The target is a glycosyltransferase.

Target sequence: MAKLGIVLATYNEAGNLPVLVETLEELLASADFRVFVVDDNSPDGTSEVAKGLASRYGNISLITRPGKLGLGSALRDGMSAALADGCAYVLTMDADLSHAPQDVPRLLGL

Starting binder sequence: QSKEEQLLERFEERIRERLKEVGGKDFRVIDMGFVERSRKGELSPEEQEEEIDELAEIAAEVAKKQKEANQ

Predicted structure:
């Protein structure tokens, strides 16, 4: 499978991000993938949580923006980073667990 | 072929079309928010097409900028 980039647009997701990332790492353990967290300067410490996860997993990139610049802008930043990293397949999702991460392998054809 | 597979094929075709128009690097995109809202019936057919177009525009813009950076 081509290298996969998963783009997570975050604002105030410090509580949900560890669960989501841990689940994705488990589900996609056999895939060549990287997570791109695009955080809009969350006041709740989301970026600090993302840094801790990046130290733990090694395949997580954090993009911190100065504030809310719109979802389209966050997707552009995340997709740009993924493409620059050599990803040929990009999946975008919300970080609030409203999208079942268990569906990710099925949508990717894994 | 399931309705979800048909939706994903339509989405991917639209992205491929836009990427060809800008001559950018080919890549595949899936947006789970769009897929989930479509599955739940939260989008009219018109709203689905609007979201497909918006996401394809973003992908094409990214691909165009990447192509320019690599020249």
């Amino acid at each position: 499978m081509a290298k996969l980039g998963i783009v997570l647009a975050t604002y105030n997701e410090a509580g949900n991000l560890p669960v989501l990332v841990e689940t994705l790492e488990e589900l996609l353990a056999s895939a060549d993938f990287r997570v791109f967290v695009v955080d809009d300067n969350s006041p709740d410490g989301t970026s600090e949580v993302a840094k801790g996860l990046a130290s733990r997993y090694g395949n997580i990139s954090l993009i911190t923006r100065p504030g809310k610049l719109g979802l389209g802008s966050a997707l552009r930043d995340g997709m740009s980073a993924a493409l620059a990293d050599g990803c040929a397949y990009v999946l975008t999702m919300d970080a609030d667990l409203s999208h079942a991460p268990q569906d990710v392998p099925r949508l990717l054809g894994l | 072929q399931s309705k979800e597979e048909q939706l994903l094929e339509r989405f991917e075709e639209r992205i491929r079309e836009r990427l060809k128009e800008v001559g950018g690097k080919d890549f595949r995109v899936i947006d789970m928010g769009f897929v989930e809202r479509s599955r739940k019936g939260e989008l009219s057919p018109e709203e689905q097409e609007e979201e497909i177009d918006e996401l394809a525009e973003i992908a094409a813009e990214v691909a165009k900028k990447q192509k320019e950076a690599n020249q």

Every structure and outcome here is a computed prediction, and none has been confirmed by experiment.

## Round 1: I30V, A59F, V62T

The starting binder is the first incumbent, the design to beat. Its strand residue Ile30 pairs backbones with target Val90 and Thr92 and rests against Tyr89, Leu91 and Leu107. In its third helix, Ala59 grazes target Met79, while Val62 meets Arg76, Met79 and Ser80.

Against the target, the variant is predicted to perform worse than the incumbent. Val30 keeps the pairing but loses Tyr89 and Leu107, and Thr62 loses Arg76. Phe59 reaches Met79 and Thr92, apparently too little to offset the thinner packing.

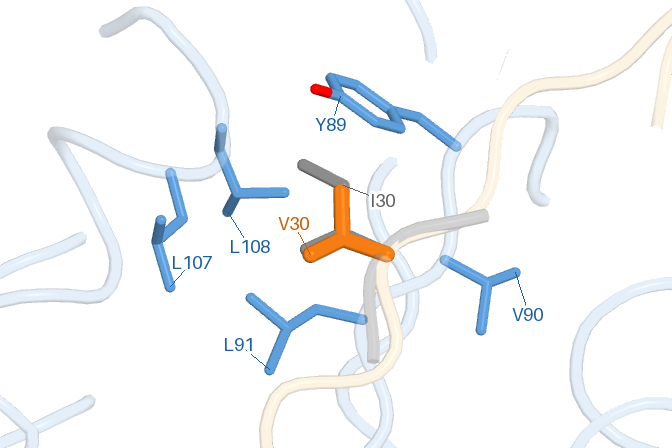
I30V near target Tyr89, Leu91 and Leu107, with the old side chain gray, the new one orange and target residues blue. In every panel, a dashed line is a polar contact in that particular model; the text counts only contacts that most of the models share.

## Round 2: R28L, Q66F

Binder Arg28 pairs its backbone with target Ala88 and Val90, and both touches and hydrogen-bonds to Tyr89. Binder Gln66, in the third helix, lies against target Leu83.

These mutations yield a binder predicted to be about equivalent to the incumbent, which stays. Leu28 loses the hydrogen bond to Tyr89 but keeps the pairing, which needs no particular side chain. Phe66 adds target Ala84, while binder Ile30 slips off Tyr89 and Leu91. Gains and losses may cancel.

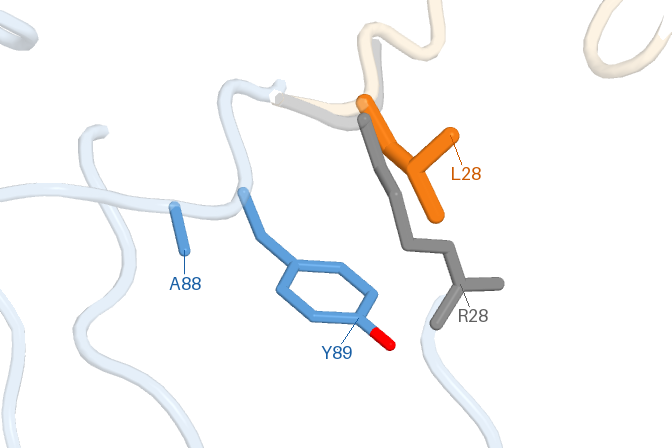
R28L beside target Ala88 and Tyr89.

## Round 3: K65R, Q66D

Both mutations fall in the binder's third helix, where Lys65 has no lasting partner and Gln66 touches target Leu83.

The variant is predicted to bind more avidly than the incumbent and replaces it. Arg65 forms a salt bridge with target Asp77, despite the like charge of Arg76 nearby, and Asp66 retains Leu83. Binder Phe27 and Val29 also gain target Met79. The ion pair and added nonpolar contact plausibly help, though neither mutation is tested alone.

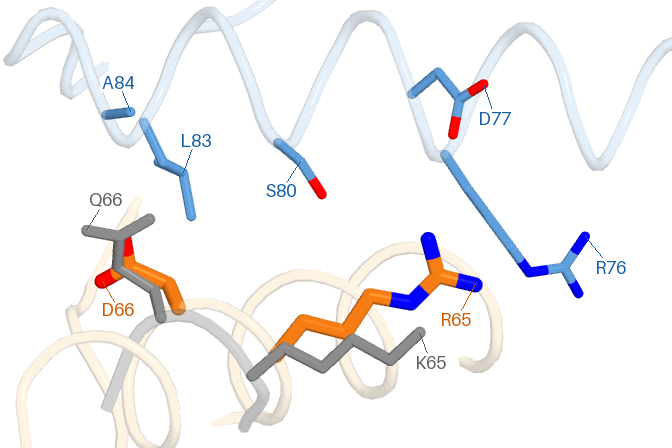
K65R and Q66D with target Arg76, Asp77, Ser80 and Leu83.

## Round 4: F27W, I58D, A59M

Binder Phe27, in the loop before the strand, sits among target Met79, Leu83, Ala88 and Val90. Binder Ile58 contacts target Arg76 and Met79, and Ala59 only brushes Met79.

The predicted binding verdict is a worsening. Trp27 keeps the same partners, and Met59 adds nothing. Asp58 bridges to Arg76 but leaves Met79, while binder Glu61 loses its own bridge to Arg76. The variant seems to sacrifice nonpolar contact merely to relocate an ion pair.

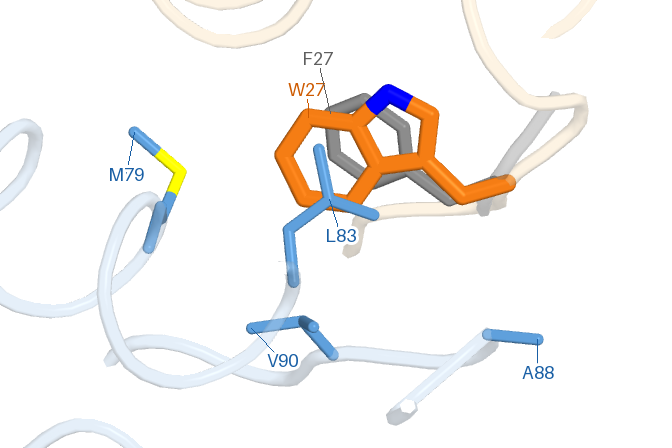
F27W among target Met79, Leu83, Ala88 and Val90.

## Round 5: E36D, V62I, R65E

Glu36, in the binder's second helix, touches target His99 and hydrogen-bonds to the Ala100 backbone, close to the like-charged Asp103. Binder Val62 meets target Arg76, Met79 and Ser80, and Arg65 bridges to Asp77.

With these mutations, the modelled complex seems more loosely bound. Asp36 hydrogen-bonds to His99 in place of Ala100, Ile62 adds Leu83, and Glu65 pairs with Arg76 instead of Asp77. Binder Phe27 loses target Met79. The new contacts look reasonable, so the cause is unclear.

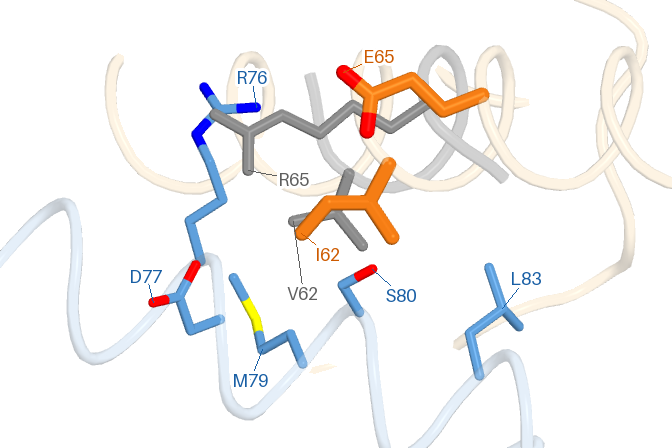
V62I and R65E with target Arg76, Asp77, Met79 and Leu83.

## Round 6: G33H, A63Q

Gly33, early in the binder's second helix, makes glancing contact with target Thr92 and His99. Binder Ala63 just reaches target Leu83.

The variant is predicted to perform far worse than the incumbent. His33 hydrogen-bonds to target Asp94 and touches His99, and Gln63 meets Leu83. However, binder Lys25 loses its hydrogen bond to the Leu83 backbone, and Phe27 leaves Met79. Larger side chains at these close approaches may displace the binder's loop.

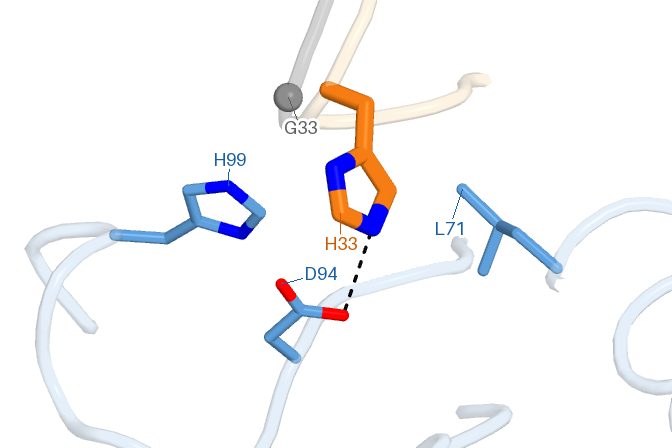
G33H near target Leu71, Asp94 and His99.

## Round 7: E4W, L8V, E36I

In the binder's first helix, Glu4 forms a salt bridge with target Arg106, and Leu8 skims Leu107. Binder Glu36 engages target His99 and Ala100.

These mutations yield a far looser binder in the prediction. The variant cannot be placed reliably, so its contacts are unknown. Tryptophan and isoleucine cannot reproduce the polar interactions of the glutamates, which may explain the decline.

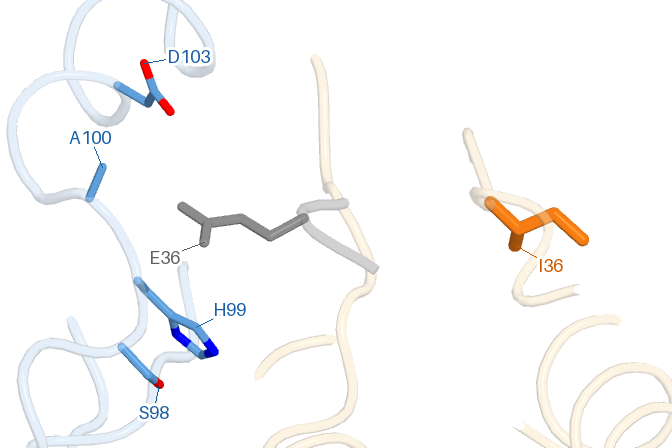
E36I near target His99, Ala100 and Asp103, with the variant laid onto the earlier design's pose.

## Round 8: L8M, F27N, D66S

Binder Leu8 lies at the edge of target Leu107. Binder Phe27 covers the target's Met79, Leu83, Ala88 and Val90, and Asp66 touches Leu83.

The variant is expected to bind far less avidly than the incumbent. Met8 finds no consistent partner, and Ser66 hardly reaches Leu83. Asn27 hydrogen-bonds to the backbone of target Cys87 and Ala88 but abandons the ring's packing. Such bonds must compete with water and probably cannot replace a buried hydrophobic surface.

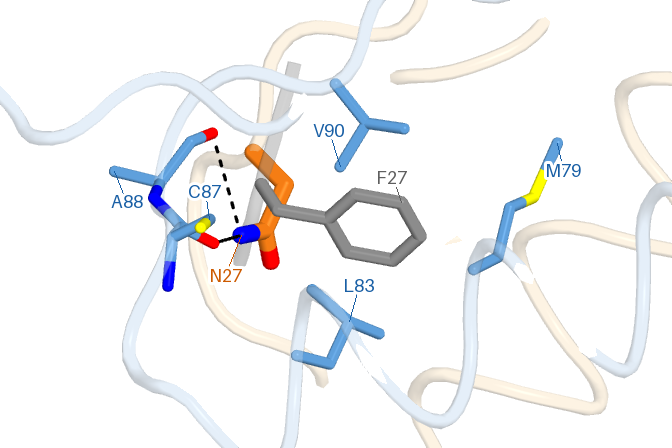
F27N among target Met79, Leu83, Cys87, Ala88 and Val90.

## Round 9: D31S, F34L, R39M

Asp31, on the binder's strand, hydrogen-bonds to target Thr92. In the second helix, Phe34 has no regular target partner, while Arg39 bridges to target Asp103 but sits near Arg106.

The computed binding verdict is an improvement, and the variant becomes the incumbent. Ser31 only grazes Thr92, Leu34 and Met39 make no persistent target contact, and binder Val35 loses target Leu107. These contacts do not explain the gain. Relief of repulsion from Arg106, or no longer having to strip water from Asp31, might contribute.

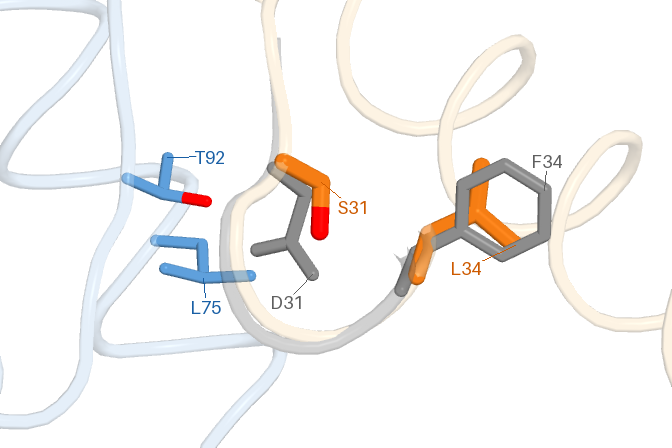
D31S and F34L near target Leu75 and Thr92.

## Round 10: K25P, V29G, S31N

The binder's loop residue Lys25 hydrogen-bonds to the backbone of target Leu83. On the strand, Val29 touches target Met79, and Ser31 brushes Thr92.

With these mutations, the complex is predicted to be far more loosely bound, and no dependable arrangement emerges. Glycine removes a nonpolar side chain and favors strands less than valine does, while proline constrains the loop. Either could disturb the pairing with the target.

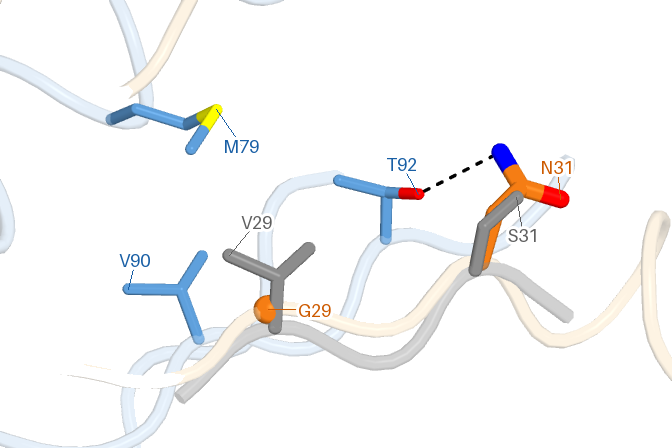
V29G and S31N near target Met79, Val90 and Thr92.

## Round 11: E36P, E61V

Binder Glu36 contacts target His99 and the Ala100 backbone. Glu61, in the third helix, forms a salt bridge with target Arg76.

Against the target, the variant is expected to perform far worse than the incumbent. Pro36 disengages, and Val61 touches Arg76 without pairing with its charge. Binder Phe27 and Val29 also leave target Met79. The lost polar interactions probably matter, and proline may distort the second helix.

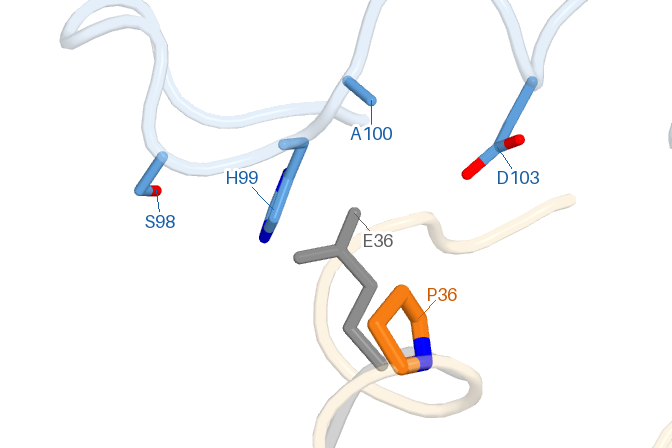
E36P beside target His99, Ala100 and Asp103.

## Round 12: E4D, A59L

Binder Glu4 pairs with target Arg106, while binder Ala59 makes only marginal contact with target Met79.

The mutations yield a binder predicted to be far looser. Asp4 keeps the bridge but approaches target Asp103, and binder Ser2 and Glu5 also engage Arg106. Leu59 presses on Met79, while Phe27 loses it and binder Arg28 unpairs from target Ala88. The binder appears to shift, perhaps because position 59 has little room.

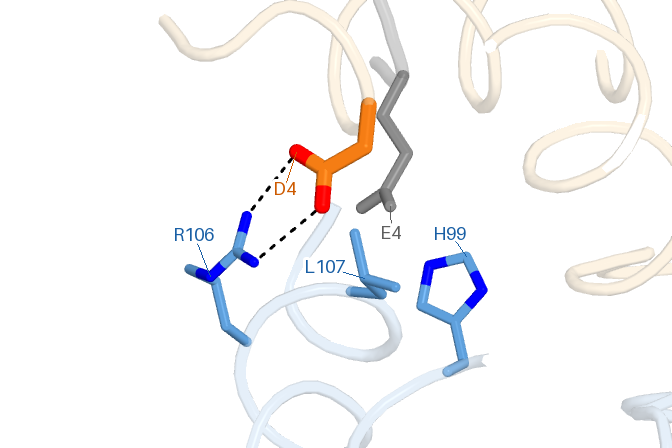
E4D near target His99, Arg106 and Leu107, with the old binder laid onto the new pose.

## Round 13: I30S, E36K, R65Q

Binder Ile30 pairs with the target strand and contacts Leu91, Leu107 and Leu108. Binder Glu36 meets target His99 and Ala100, while Arg65 now only skirts target Arg76, Asp77 and Ser80.

The variant is predicted to bind far less avidly, and its position on the target is uncertain. Serine offers little to the target's leucines, and lysine cannot accept hydrogen bonds as glutamate does. Either could outweigh any attraction between Lys36 and target Asp103.

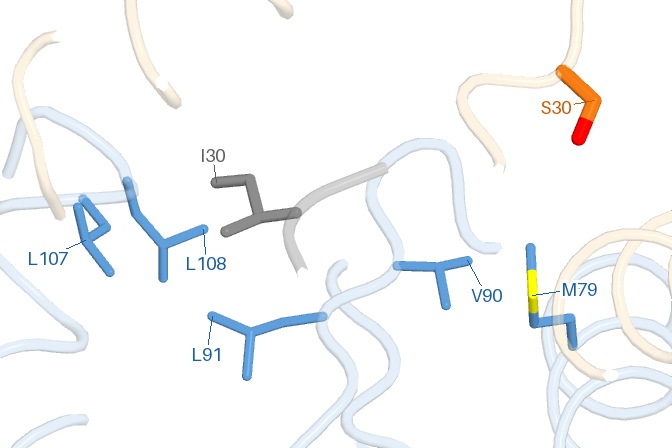
I30S near target Val90, Leu91, Leu107 and Leu108, with the variant laid onto the earlier design's pose.

## Round 14: K25E, F27Q

In the binder's loop, Lys25 hydrogen-bonds to the target's Leu83 backbone, and Phe27 nestles among Met79, Leu83, Ala88 and Val90.

The predicted binding verdict is much worse. Glu25 has no stable partner, and Gln27 retains only Leu83. As with asparagine, a polar amide seems a poor match for this nonpolar patch, although the lost lysine may share responsibility.

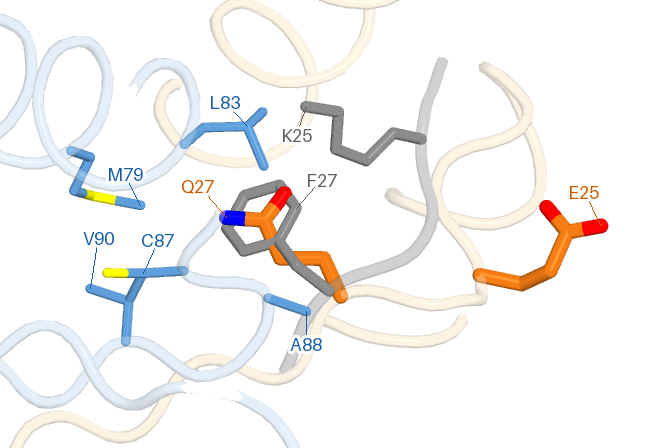
K25E and F27Q near target Met79, Leu83, Ala88 and Val90.

## Round 15: I30W, E36T, I58Y

Binder Ile30 lies against target Leu91, Leu107 and Leu108. Binder Glu36 engages target His99 and Ala100, and Ile58 touches target Arg76.

With these mutations, the modelled complex seems more loosely bound. Trp30 preserves the backbone pairing but loses the leucines, and Thr36 keeps His99 without the bond to Ala100. Tyr58 spreads over target Gly72, Leu75, Arg76 and Met79, apparently without compensating. Shape may matter more than bulk at position 30.

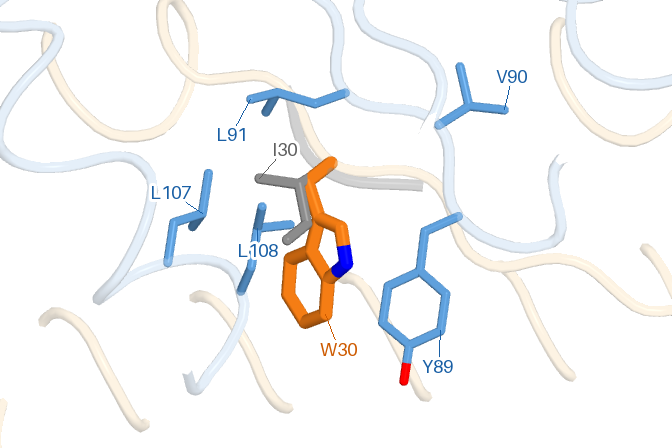
I30W near target Tyr89, Leu91, Leu107 and Leu108.

## Round 16: L8I, E61D

Binder Leu8 only grazes target Leu107, and binder Glu61 forms a salt bridge with target Arg76.

The variant is predicted to perform better than the incumbent and takes its place. Ile8 settles against Leu107, and the shorter Asp61 keeps the bridge while also lying against Arg76. Binder Met32 gains target Asp103 and Arg65 gains Ser80, although Ile30 loses Leu91 and Leu107. Both mutations preserve the original chemistry and plausibly refine the fit.

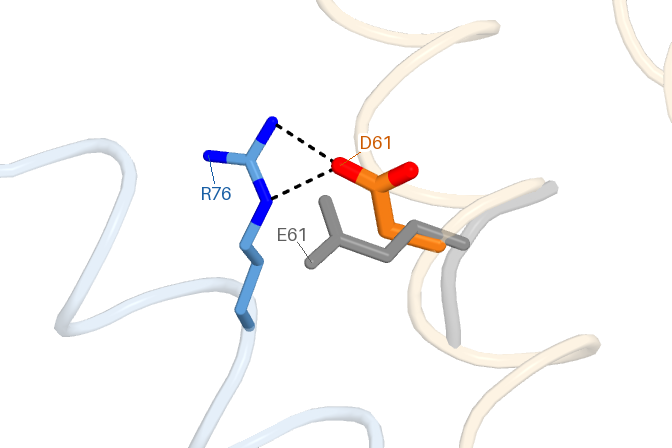
E61D beside target Arg76.

## Round 17: F27V, R28Y, I58N

Binder Phe27 occupies the target patch around Met79 and Leu83, and Arg28 pairs with target Ala88 and Val90 beside Tyr89. Binder Ile58 contacts target Leu75, Arg76 and Met79.

These mutations yield a far looser binder in the prediction, with no trustworthy placement. Valine is probably too small to replace the ring, and asparagine ill suited to Leu75 and Met79. The effect of Tyr28 cannot be separated from theirs.

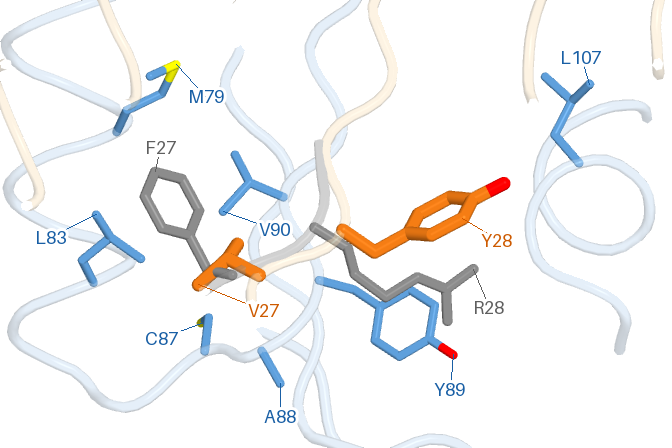
F27V and R28Y near target Met79, Leu83, Ala88, Tyr89 and Val90.

## The resulting design

The best design is the round 16 variant, carrying L8I, D31S, F34L, R39M, E61D, K65R and Q66D. It is predicted to bind far better than the start, with a confidently modelled interface.

Final binder sequence: QSKEEQLIERFEERIRERLKEVGGKDFRVISMGLVERSMKGELSPEEQEEEIDELAEIAADVAKRDKEANQ

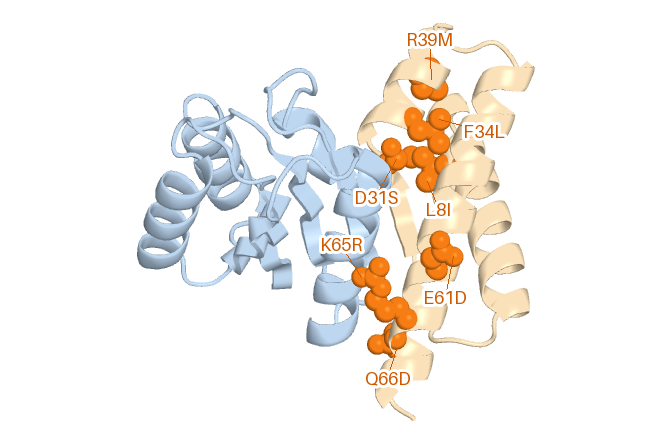
The whole final complex, with the target pale blue, the binder pale orange and side chains that differ from the start as orange spheres.

## What the target wants

Because mutations always come in groups, preferences at single positions are inferences. The predictions favor a binder whose residues 28, 30 and 32 pair backbones with target Ala88, Val90 and Thr92. Nonpolar side chains flank this pairing. Binder Phe27 covers target Met79, Leu83, Ala88 and Val90, with Val29, Ile58 and Val62 also meeting Met79. Binder Ile30 rests on target Tyr89, while Met32 and Ile8 reach Leu107.

Around this core, the predictions favor complementary polar groups: binder Glu4 for target Arg106, Asp61 for Arg76, Arg65 for Asp77, and Glu36 for His99. The binder's charges at 31 and 39 appear dispensable.

The predictions disfavor polar or small residues at binder position 27, polar ones at 58, and added bulk at 33, 59 and 63. Every variant replacing Ile30 or Glu36 also fares worse, as do those with glycine in the strand or proline at 25 or 36. New contacts seem of little value when they come at the expense of the strand pairing or the packing around Phe27.